Target, a lipocalin-like domain-containing protein from Flaviaesturariibacter: MRHSFLYRTTLLALLMGLGFSCKKSDATEGPVNVGGYLESGNWRVSSFRDSGQDETAHFSGYTFTFAANGAVVATNTVTTATGYWGSGIDDGVSKVHLFFQTPPDFQDLNDDWDVRNASVTRIELADSSGGGSGVDVLVLERD

Starting nanobody binder, numbered sequentially along the chain: QVQLQESGGGLVQPGGSLRLSCAASGTTFGSVYMGWYRQAPGKERELVASIFIDGRAKYAESVEGRFTISRDNVKNTLYLQMNSLKPEDTAMYYCRDLSRDSWGQGTQVTVSS

Co-folded model of the target and the binder:
């Protein structure tokens, strides 16, 4: 998947009012599997809201590394958390799945996340559960 | 990559039961989220049930209360217990590892009198 210059040109054509002229552009309307982004480099939690609470500070100083074999490791030089991760497309939605057993604060990351926005440097995840109170949001940014 | 193989399909009368199994092999590390899908003739493939590595499960409304998804993380096996089967449950049933976007080849379930 790629952003193309032509996609931005299509957005600027809003002044034309009938902007179907870019049907063959390289821009894709489909979801992107973000696994390749996550595997490329180190990541930090820049924002985490869980059940209406800002829990970002729980992950302060942790660097996350996502391995192609499905392992995820987070370390802050004192504590290392290990877990499992995966990604894919489900019913047209890009997904990230996380599972940590320990330490307890990392269990709050355990979810079937919807990708809301993604780039090679920033991935915004939201809780995919139907109903219930509030939407959980997890933002990962590349170091 | 993970390889998935379904079994347990067959022909059953309305009201009957079947248990589907899906054996996962290969690189099964990180199979965090798995599910069962089905596709009836002339219809789009649809999610039937899904289950997270910690046991949390979700069901399509059409099967809730009749079907139970479970997983054995030691054996790397996914199950679908199907009770009170109806003709409209007739479909090819597919196992999927949603964390790796991998599919099995499917097992046929036919419910007819």
């Amino acid at each position: 998947m790629r952003h193309s210059f032509l996609y931005r040109t299509t957005l600027l054509a809003l002044l034309m009012g009938l902007g179907f002229s870019c049907k063959k552009s390289d821009a894709t309307e489909g979801p992107v599997n973000v696994g390749g982004y996550l595997e490329s480099g180190n990541w930090r939690v820049s924002s985490f809201r869980d059940s209406g609470q800002d829990e970002t500070a729980h992950f302060s100083g942790y660097t996350f590394t996502f391995a192609a074999n499905g392992a995820v490791v987070a370390t802050n030089t004192v504590t290392t958390a290990t877990g499992y991760w995966g990604s894919g497309i489900d019913d047209g939605v890009s997904k990230v799945h996380l599972f940590f057993q320990t330490p307890p604060d990392f269990q709050d990351l355990n979810d079937d996340w919807d990708v809301r926005n993604a780039s090679v440097t920033r991935i915004e995840l939201a809780d995919s559960s139907g109903g219930g109170s509030g939407v959980d949001v997890l933002v990962l940014e590349r170091d | 990559q993970v390889q998935l193989q379904e079994s347990g399909g067959g022909l059953v009368q309305p009201g009957g039961s079947l248990r589907l199994s899906c054996a996962a092999s290969g690189t099964t590390f990180g199979s965090v989220y798995m599910g069962w899908y089905r596709q009836a003739p002339g219809k789009e493939r649809e999610l039937v049930a899904s289950i997270f590595i910690d046991g949390r499960a979700k069901y399509a409304e059409s099967v809730e209360g009749r079907f139970t998804i479970s997983r054995d993380n030691v054996k790397n096996t996914l199950y679908l217990q199907m009770n009170s089967l109806k003709p409209e449950d007739t479909a090819m049933y597919y196992c999927r590892d949603l964390s790796r976007d991998s599919w099995g080849q499917g097992t046929q379930v036919t419910v007819s009198s």

All structures and binding outcomes described here were computed predictions, not measurements.

## Round 1: F29->Y and Y33->F

With F29->Y and Y33->F included in CDR1, the binder was predicted to track the parent sequence closely. Y29 kept the packing on target N69, G70, A71 and Y84 and added a hydrogen bond to the backbone of target G83. F33 still packed on target H97 and D112 but, lacking a hydroxyl, lost the hydrogen bond to D112. The gain and loss may have cancelled, or both may have mattered little. Neither substitution was kept.

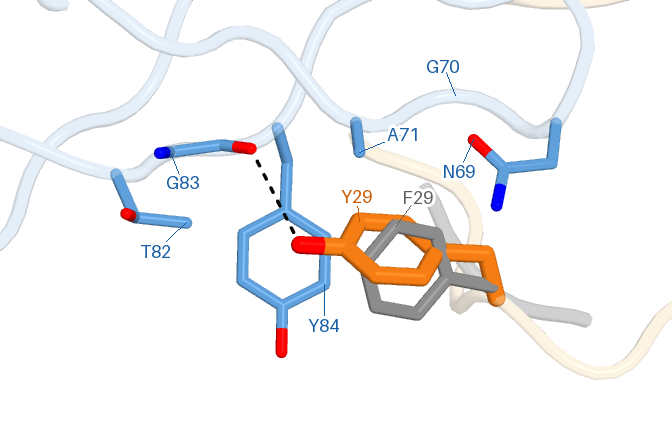
F29->Y near target N69, G70, A71, G83 and Y84, with the old side chain in gray, the new one in orange and target residues in blue. Dashes in these pictures mark polar contacts in a single prediction; the text follows the consensus of the predictions, so the two can differ.

## Round 2: L98->F

Within CDR3, the L98->F change sharply decreased predicted affinity. Leucine and phenylalanine both packed on target D90, so the contacts did not explain the drop. A rigid, nonpolar ring may have been a poor neighbour for that carboxylate. L98 was retained.

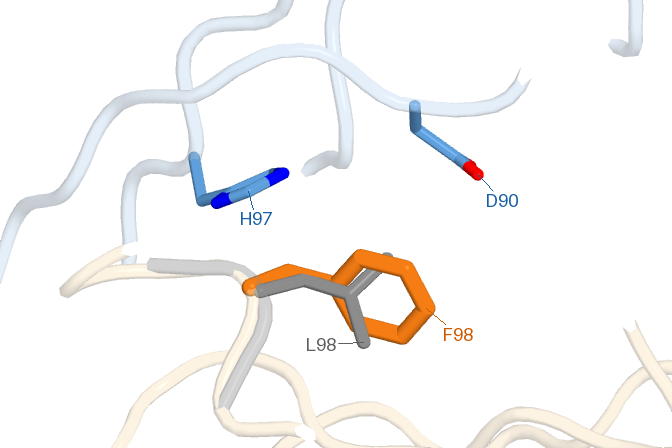
L98->F near target D90 and H97, with the old binder laid onto the new pose.

## Round 3: K58->S

Under the K58->S variant, interaction with the target was predicted to be strongly disfavoured. K58, in CDR2, had only grazed target D112, and serine made no lasting contact. The pose shifted: binder Y33 and F52 stopped packing on D112, and binder R56 lost its hydrogen bond to the backbone of target N110. The lysine's positive charge may have helped hold the binder over this acidic patch, and it was retained.

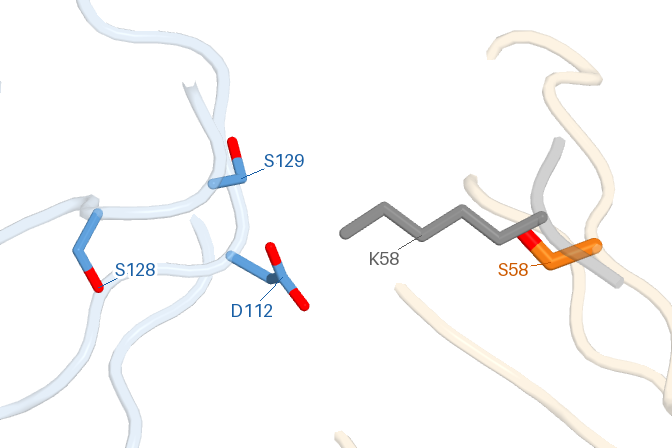
K58->S near target D112, S128 and S129.

## Round 4: G30->I

With G30->I included, the binder was expected to outbind the parent sequence. The CDR1 glycine had only brushed target G70, Y84 and W85, whereas isoleucine packed on Y84. A branched hydrocarbon suits an aromatic ring, and this contact apparently outweighed the loss of packing by binder F29 on target G70 and by binder I53 on Y84. The variant became the parent sequence.

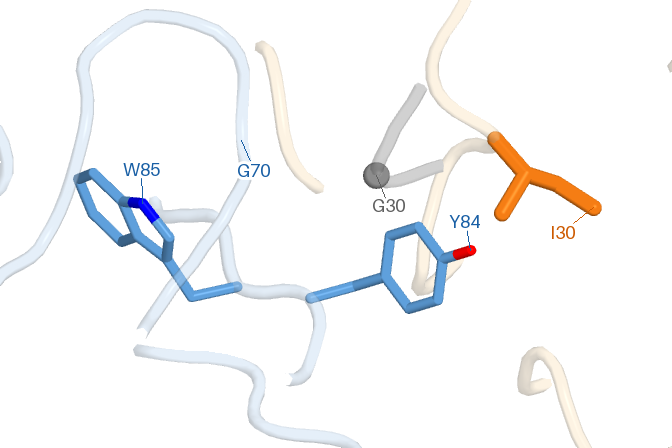
G30->I near target G70, Y84 and W85.

## Round 5: F52->L

The F52->L change in CDR2 greatly decreased the binder's modelled affinity. Phenylalanine had packed on target N110, D111 and D112, while leucine held no consistent contact. Binder F29 and I53 regained their packing on target G70 and Y84, respectively, without making up the difference. Hydrophobicity alone seemed insufficient here, perhaps because leucine lacked the ring's reach and flat face. F52 was retained.

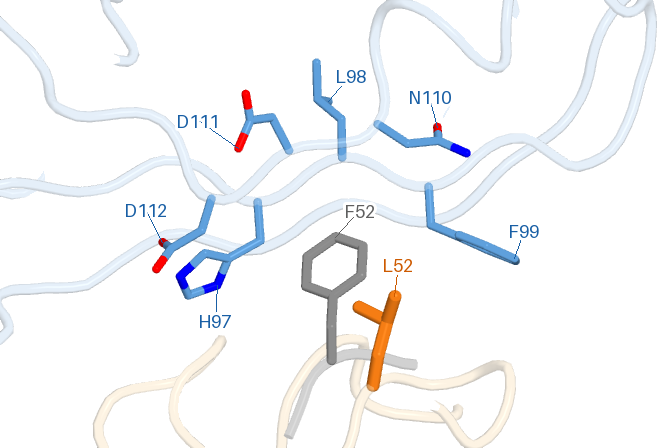
F52->L near target H97, N110, D111 and D112.

## Round 6: Y33->S and F52->D

Under the Y33->S and F52->D variant, predicted binding was heavily disfavoured. Y33 had packed on target H97 and D112, and F52 on target N110 through D112, but the variant could not be placed reliably. It removed two rings and introduced a negative charge where the target was already acidic. Either substitution could have been responsible, and both were discarded.

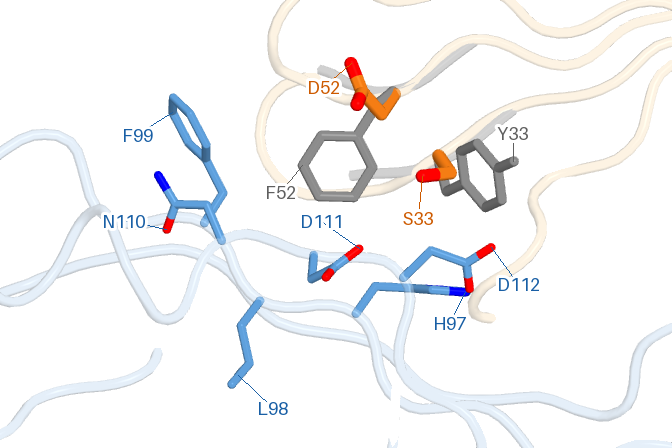
F52->D and Y33->S near target H97, N110, D111 and D112, with the variant laid onto the earlier design's pose.

## Round 7: F52->W and D101->G

With F52->W and D101->G included, the binder was predicted to fall far short of the parent sequence. No dependable pose emerged. Tryptophan enlarged the ring that had rested on target N110 through D112, while glycine removed a CDR3 side chain lightly touching target S87, G88 and I89. Crowding or a looser loop were both conceivable, but the effects could not be separated. The parent sequence stood.

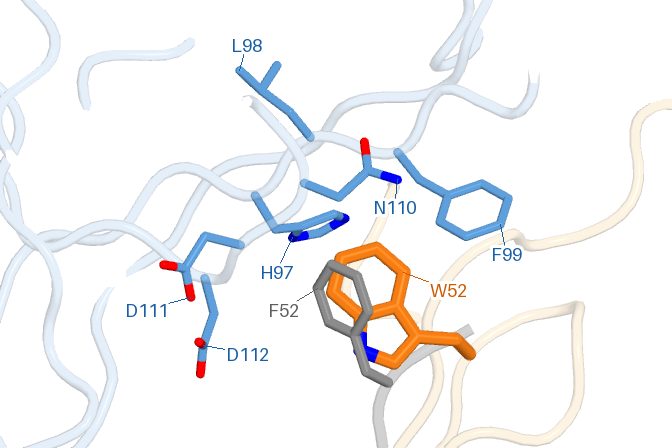
F52->W near target H97, N110, D111 and D112.

## Round 8: D101->T

Within the binder, the D101->T change decreased computed affinity. Aspartate had sat lightly against target S87, G88 and I89, whereas threonine only grazed target N33. Binder I53 and D54 gained packing on target Y84 and F99, respectively, so the contacts gave no simple explanation. The carboxylate may have helped position CDR3 along the target strand. D101 was retained.

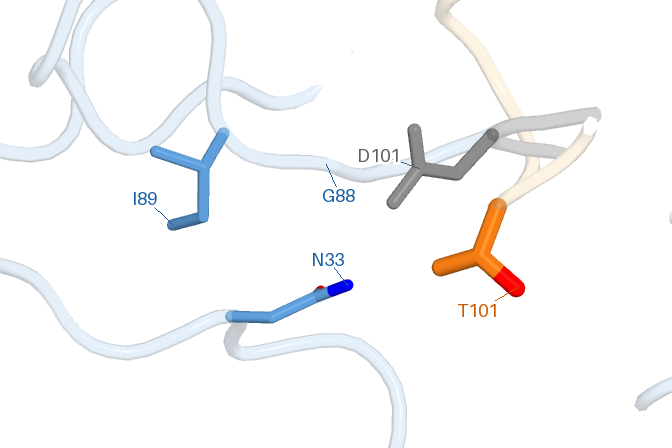
D101->T near target N33, G88 and I89.

## Round 9: F52->E and R56->T

Under the F52->E and R56->T variant, the modelled interaction was strongly disfavoured. F52 had packed on target N110 through D112, and R56 had hydrogen-bonded to the N110 backbone; the variant's placement was uncertain. Adding an acid and removing a base both made CDR2 more negative, which plausibly suited target D111 and D112 poorly. Neither substitution was kept.

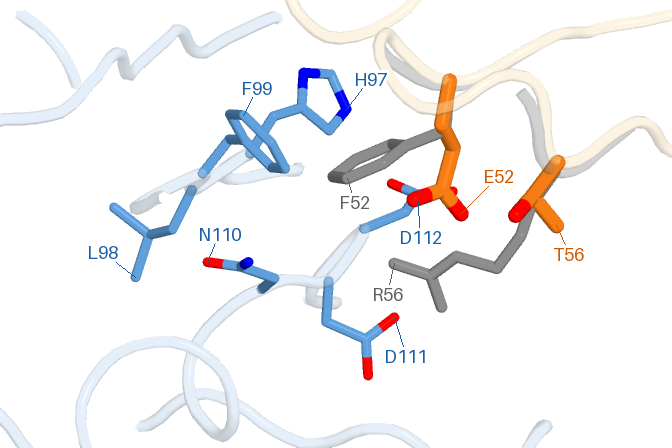
F52->E and R56->T near target N110, D111 and D112, with the variant laid onto the earlier design's pose.

## Round 10: V32->S and D101->W

With V32->S and D101->W included, the binder was expected to underperform the parent sequence badly. The prediction did not settle on a trustworthy pose. V32, in CDR1, had packed on target Y84, W85 and H97, rings that a small polar serine would probably cover less well. Tryptophan also added considerable bulk where D101 had skimmed target S87 through I89. Either could have caused the loss, and both were dropped.

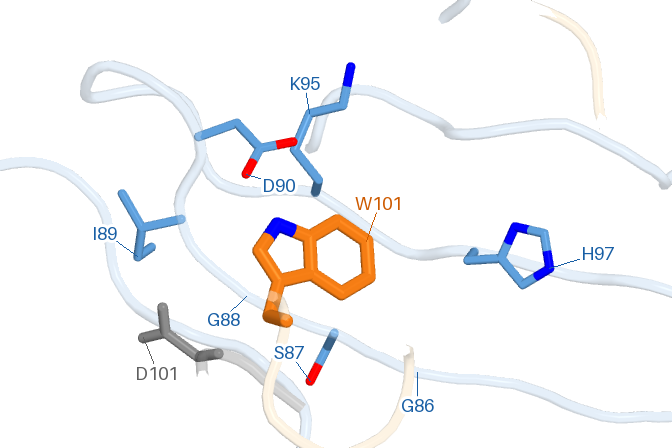
D101->W near target S87, G88, I89 and D90.

## Round 11: Y33->F

The Y33->F change, this time alone, left predicted affinity about the same. Both rings packed on target H97 and D112. Binder D54 and D101 gained packing on target F99 and G88, respectively, while binder R56 lost its hydrogen bond to target N110. As round 1 had hinted, the hydroxyl at position 33 appeared dispensable. The parent sequence kept Y33.

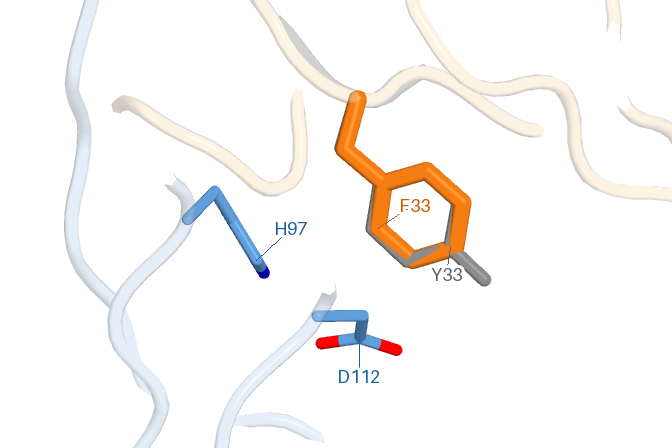
Y33->F near target H97 and D112.

## Round 12: L98->S and S99->T

Under the L98->S and S99->T variant, binding was computed to be far less favourable, with no reliable pose. L98 had packed on target D90. S99 had packed on target G86, formed a backbone-to-backbone hydrogen bond with target S87 and hydrogen-bonded to target H97. Threonine's extra methyl may have crowded this close fit, although shortening residue 98 could equally have mattered. Neither was carried forward.

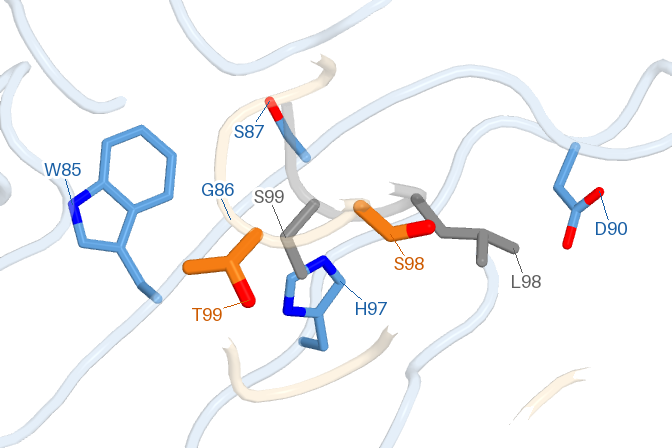
S99->T and L98->S near target G86, S87, D90 and H97.

## Round 13: I30->F and F52->G

With I30->F and F52->G included, the binder was predicted to trail the parent sequence by a wide margin. Its position on the target was unresolved. Glycine removed the side chain that had packed on target N110 through D112, and phenylalanine replaced the isoleucine on target Y84. Given round 5, losing the ring at 52 may have been enough, so little could be inferred about F30. Both were discarded.

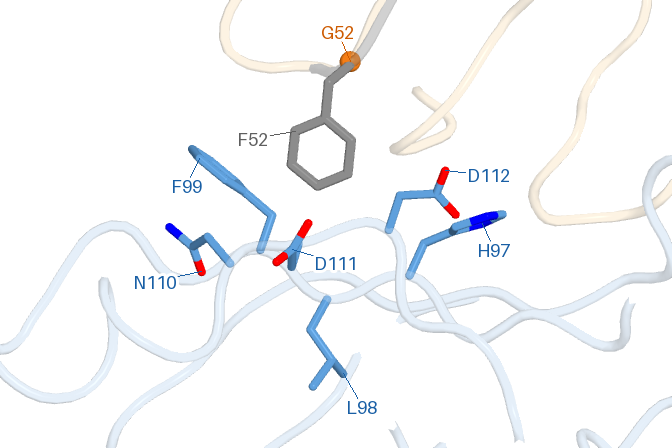
F52->G near target H97, N110, D111 and D112, with the variant laid onto the earlier design's pose.

## Round 14: F52->W and L98->K

Within the binder, the F52->W and L98->K changes together increased predicted affinity. W52 packed on target H97, D111 and D112, exchanging phenylalanine's N110 contact for the histidine. K98 formed a salt bridge with target D90, where leucine had only packed. Binder I53 and D54 gained packing on target Y84 and F99, respectively, and binder D101 gained a hydrogen bond to target N33. Hydrogen bonds from binder Y37 to D90 and binder R56 to N110 were lost.

A broader ring and a complementary charge both made chemical sense, but neither was tested alone. Since W52 was tolerated here, the loss in round 7 probably involved D101->G or that particular pairing. Both substitutions entered the parent sequence.

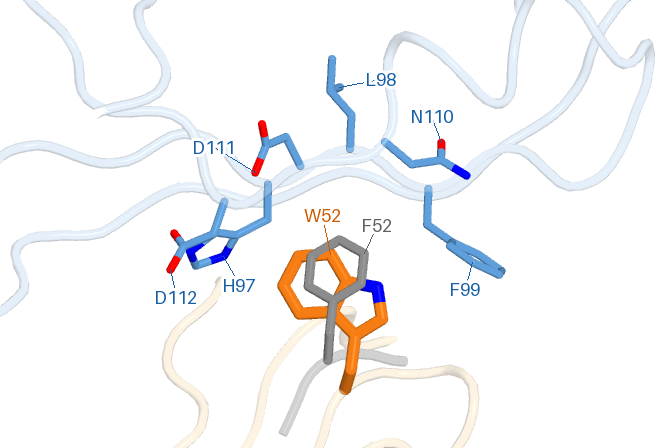
F52->W near target H97, N110, D111 and D112.

## Round 15: R96->G

Under the R96->G variant, interaction with the target was predicted to be strongly disfavoured. This CDR3 arginine had made a salt bridge with target D90 and a hydrogen bond to the backbone of target I89. With glycine, no convincing pose remained. R96 therefore looked like an anchor that K98 could not replace, though added backbone flexibility may also have contributed. It was retained.

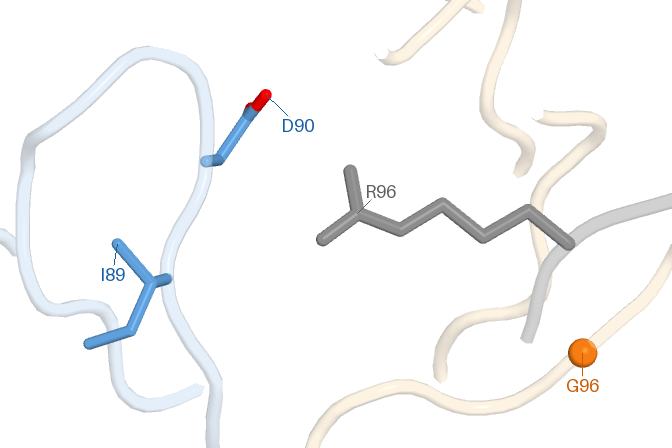
R96->G near target I89 and D90.

## Round 16: D54->V and K98->Y

With D54->V and K98->Y included, the binder was expected to perform far below the parent sequence. It could not be positioned with confidence. D54, in CDR2, had packed on target F99, and K98 had paired with target D90. Tyrosine removed that charge pairing and, as in round 2, put a ring at position 98. This was a plausible cause, but the valine's effect was unknown. Neither was kept.

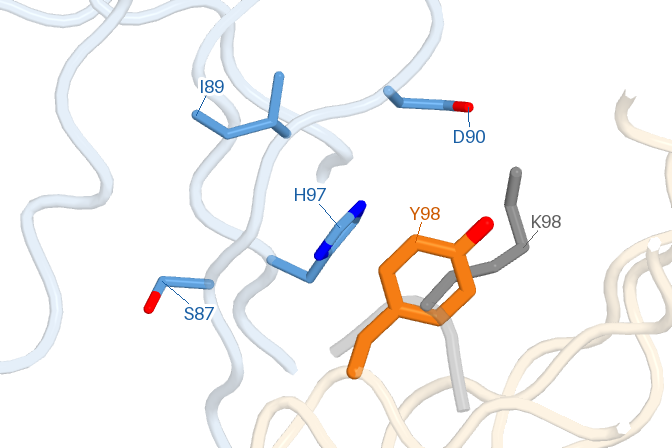
K98->Y near target S87, I89, D90 and H97.

## Round 17: R96->Y and R100->K

The R96->Y and R100->K changes in CDR3 greatly decreased modelled affinity, and the binder adopted a different pose. Y96 held no persistent contact, giving up arginine's bonds to target I89 and D90. R100 had hydrogen-bonded to the backbone of target N69, whereas K100 formed a salt bridge with D90. That bridge apparently could not substitute for the original arrangement. The result agreed with round 15, although the substitutions were not separated, and both were dropped.

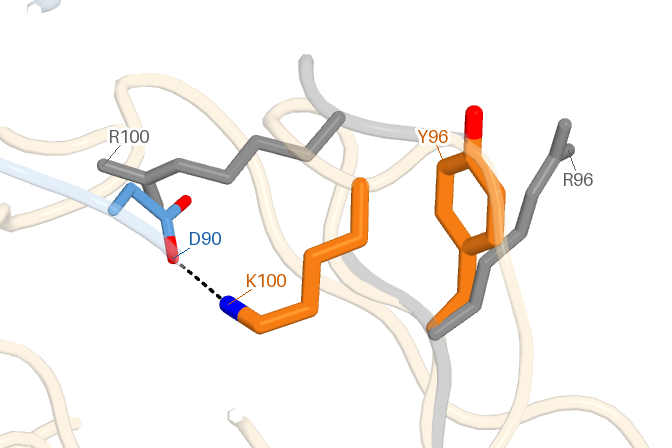
R100->K and R96->Y near target D90, with the old binder laid onto the new pose.

## Round 18: Y33->W

Under the Y33->W variant, predicted binding was heavily disfavoured. Tyrosine had packed on target H97, but tryptophan lay against target G88, D90 and K95 in a shifted pose. Binder V32 traded target Y84 for G86, binder W52 lost target D111, and binder R96 lost its hydrogen bond to target I89. Binder R56 gained a salt bridge with target D112, evidently too little to compensate. The indole was probably too large for this position, and Y33 was retained.

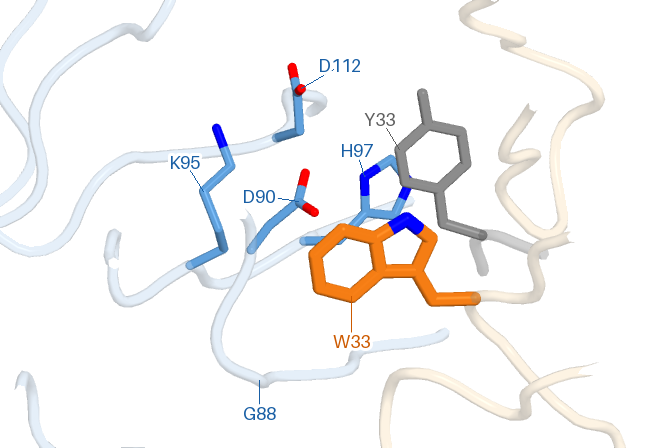
Y33->W near target G88, D90, K95, H97 and D112.

## Final design

The best design was the round 14 variant, carrying G30->I, F52->W and L98->K. It was predicted to bind far better than the starting nanobody, with a confidently modelled interface.

Final sequence: QVQLQESGGGLVQPGGSLRLSCAASGTTFISVYMGWYRQAPGKERELVASIWIDGRAKYAESVEGRFTISRDNVKNTLYLQMNSLKPEDTAMYYCRDKSRDSWGQGTQVTVSS

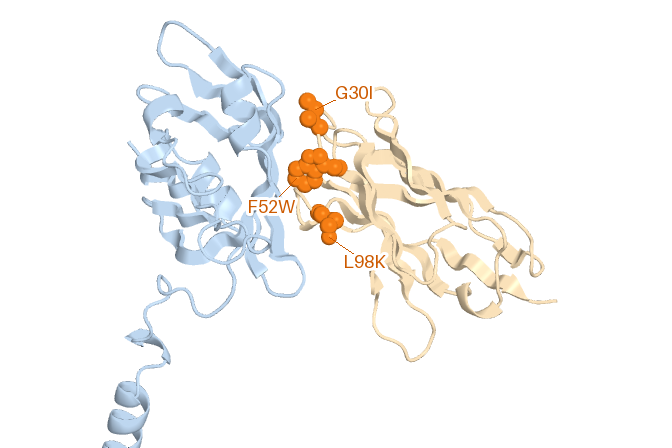
The whole final complex, with the target in pale blue, the binder in pale orange and the side chains that differ from the start as orange spheres.

## What the predictions favoured

The predictions favoured nonpolar packing around target Y84, supplied by binder I30, V32 and I53, with I30 the only substitution that improved the design on its own. Against target H97, binder position 33 suited tyrosine or phenylalanine. Position 52 suited an aromatic ring over target D111 and D112, with tryptophan appearing in the best design alongside K98.

Target D90 favoured positive partners: binder R96 and, in combination with W52, K98. Binder S99 paired with the backbone of target S87 and bonded to H97, while binder R100 and D101 bonded to target N69 and N33, respectively. Binder K58 and D101 were worth preserving even when their contacts looked slight.

Single substitutions argued against tryptophan at binder position 33, leucine at 52, serine at 58, glycine at 96, phenylalanine at 98 and threonine at 101. Paired substitutions suggested, less firmly, avoiding acids or glycine at 52, serine at 32 and added bulk at 99.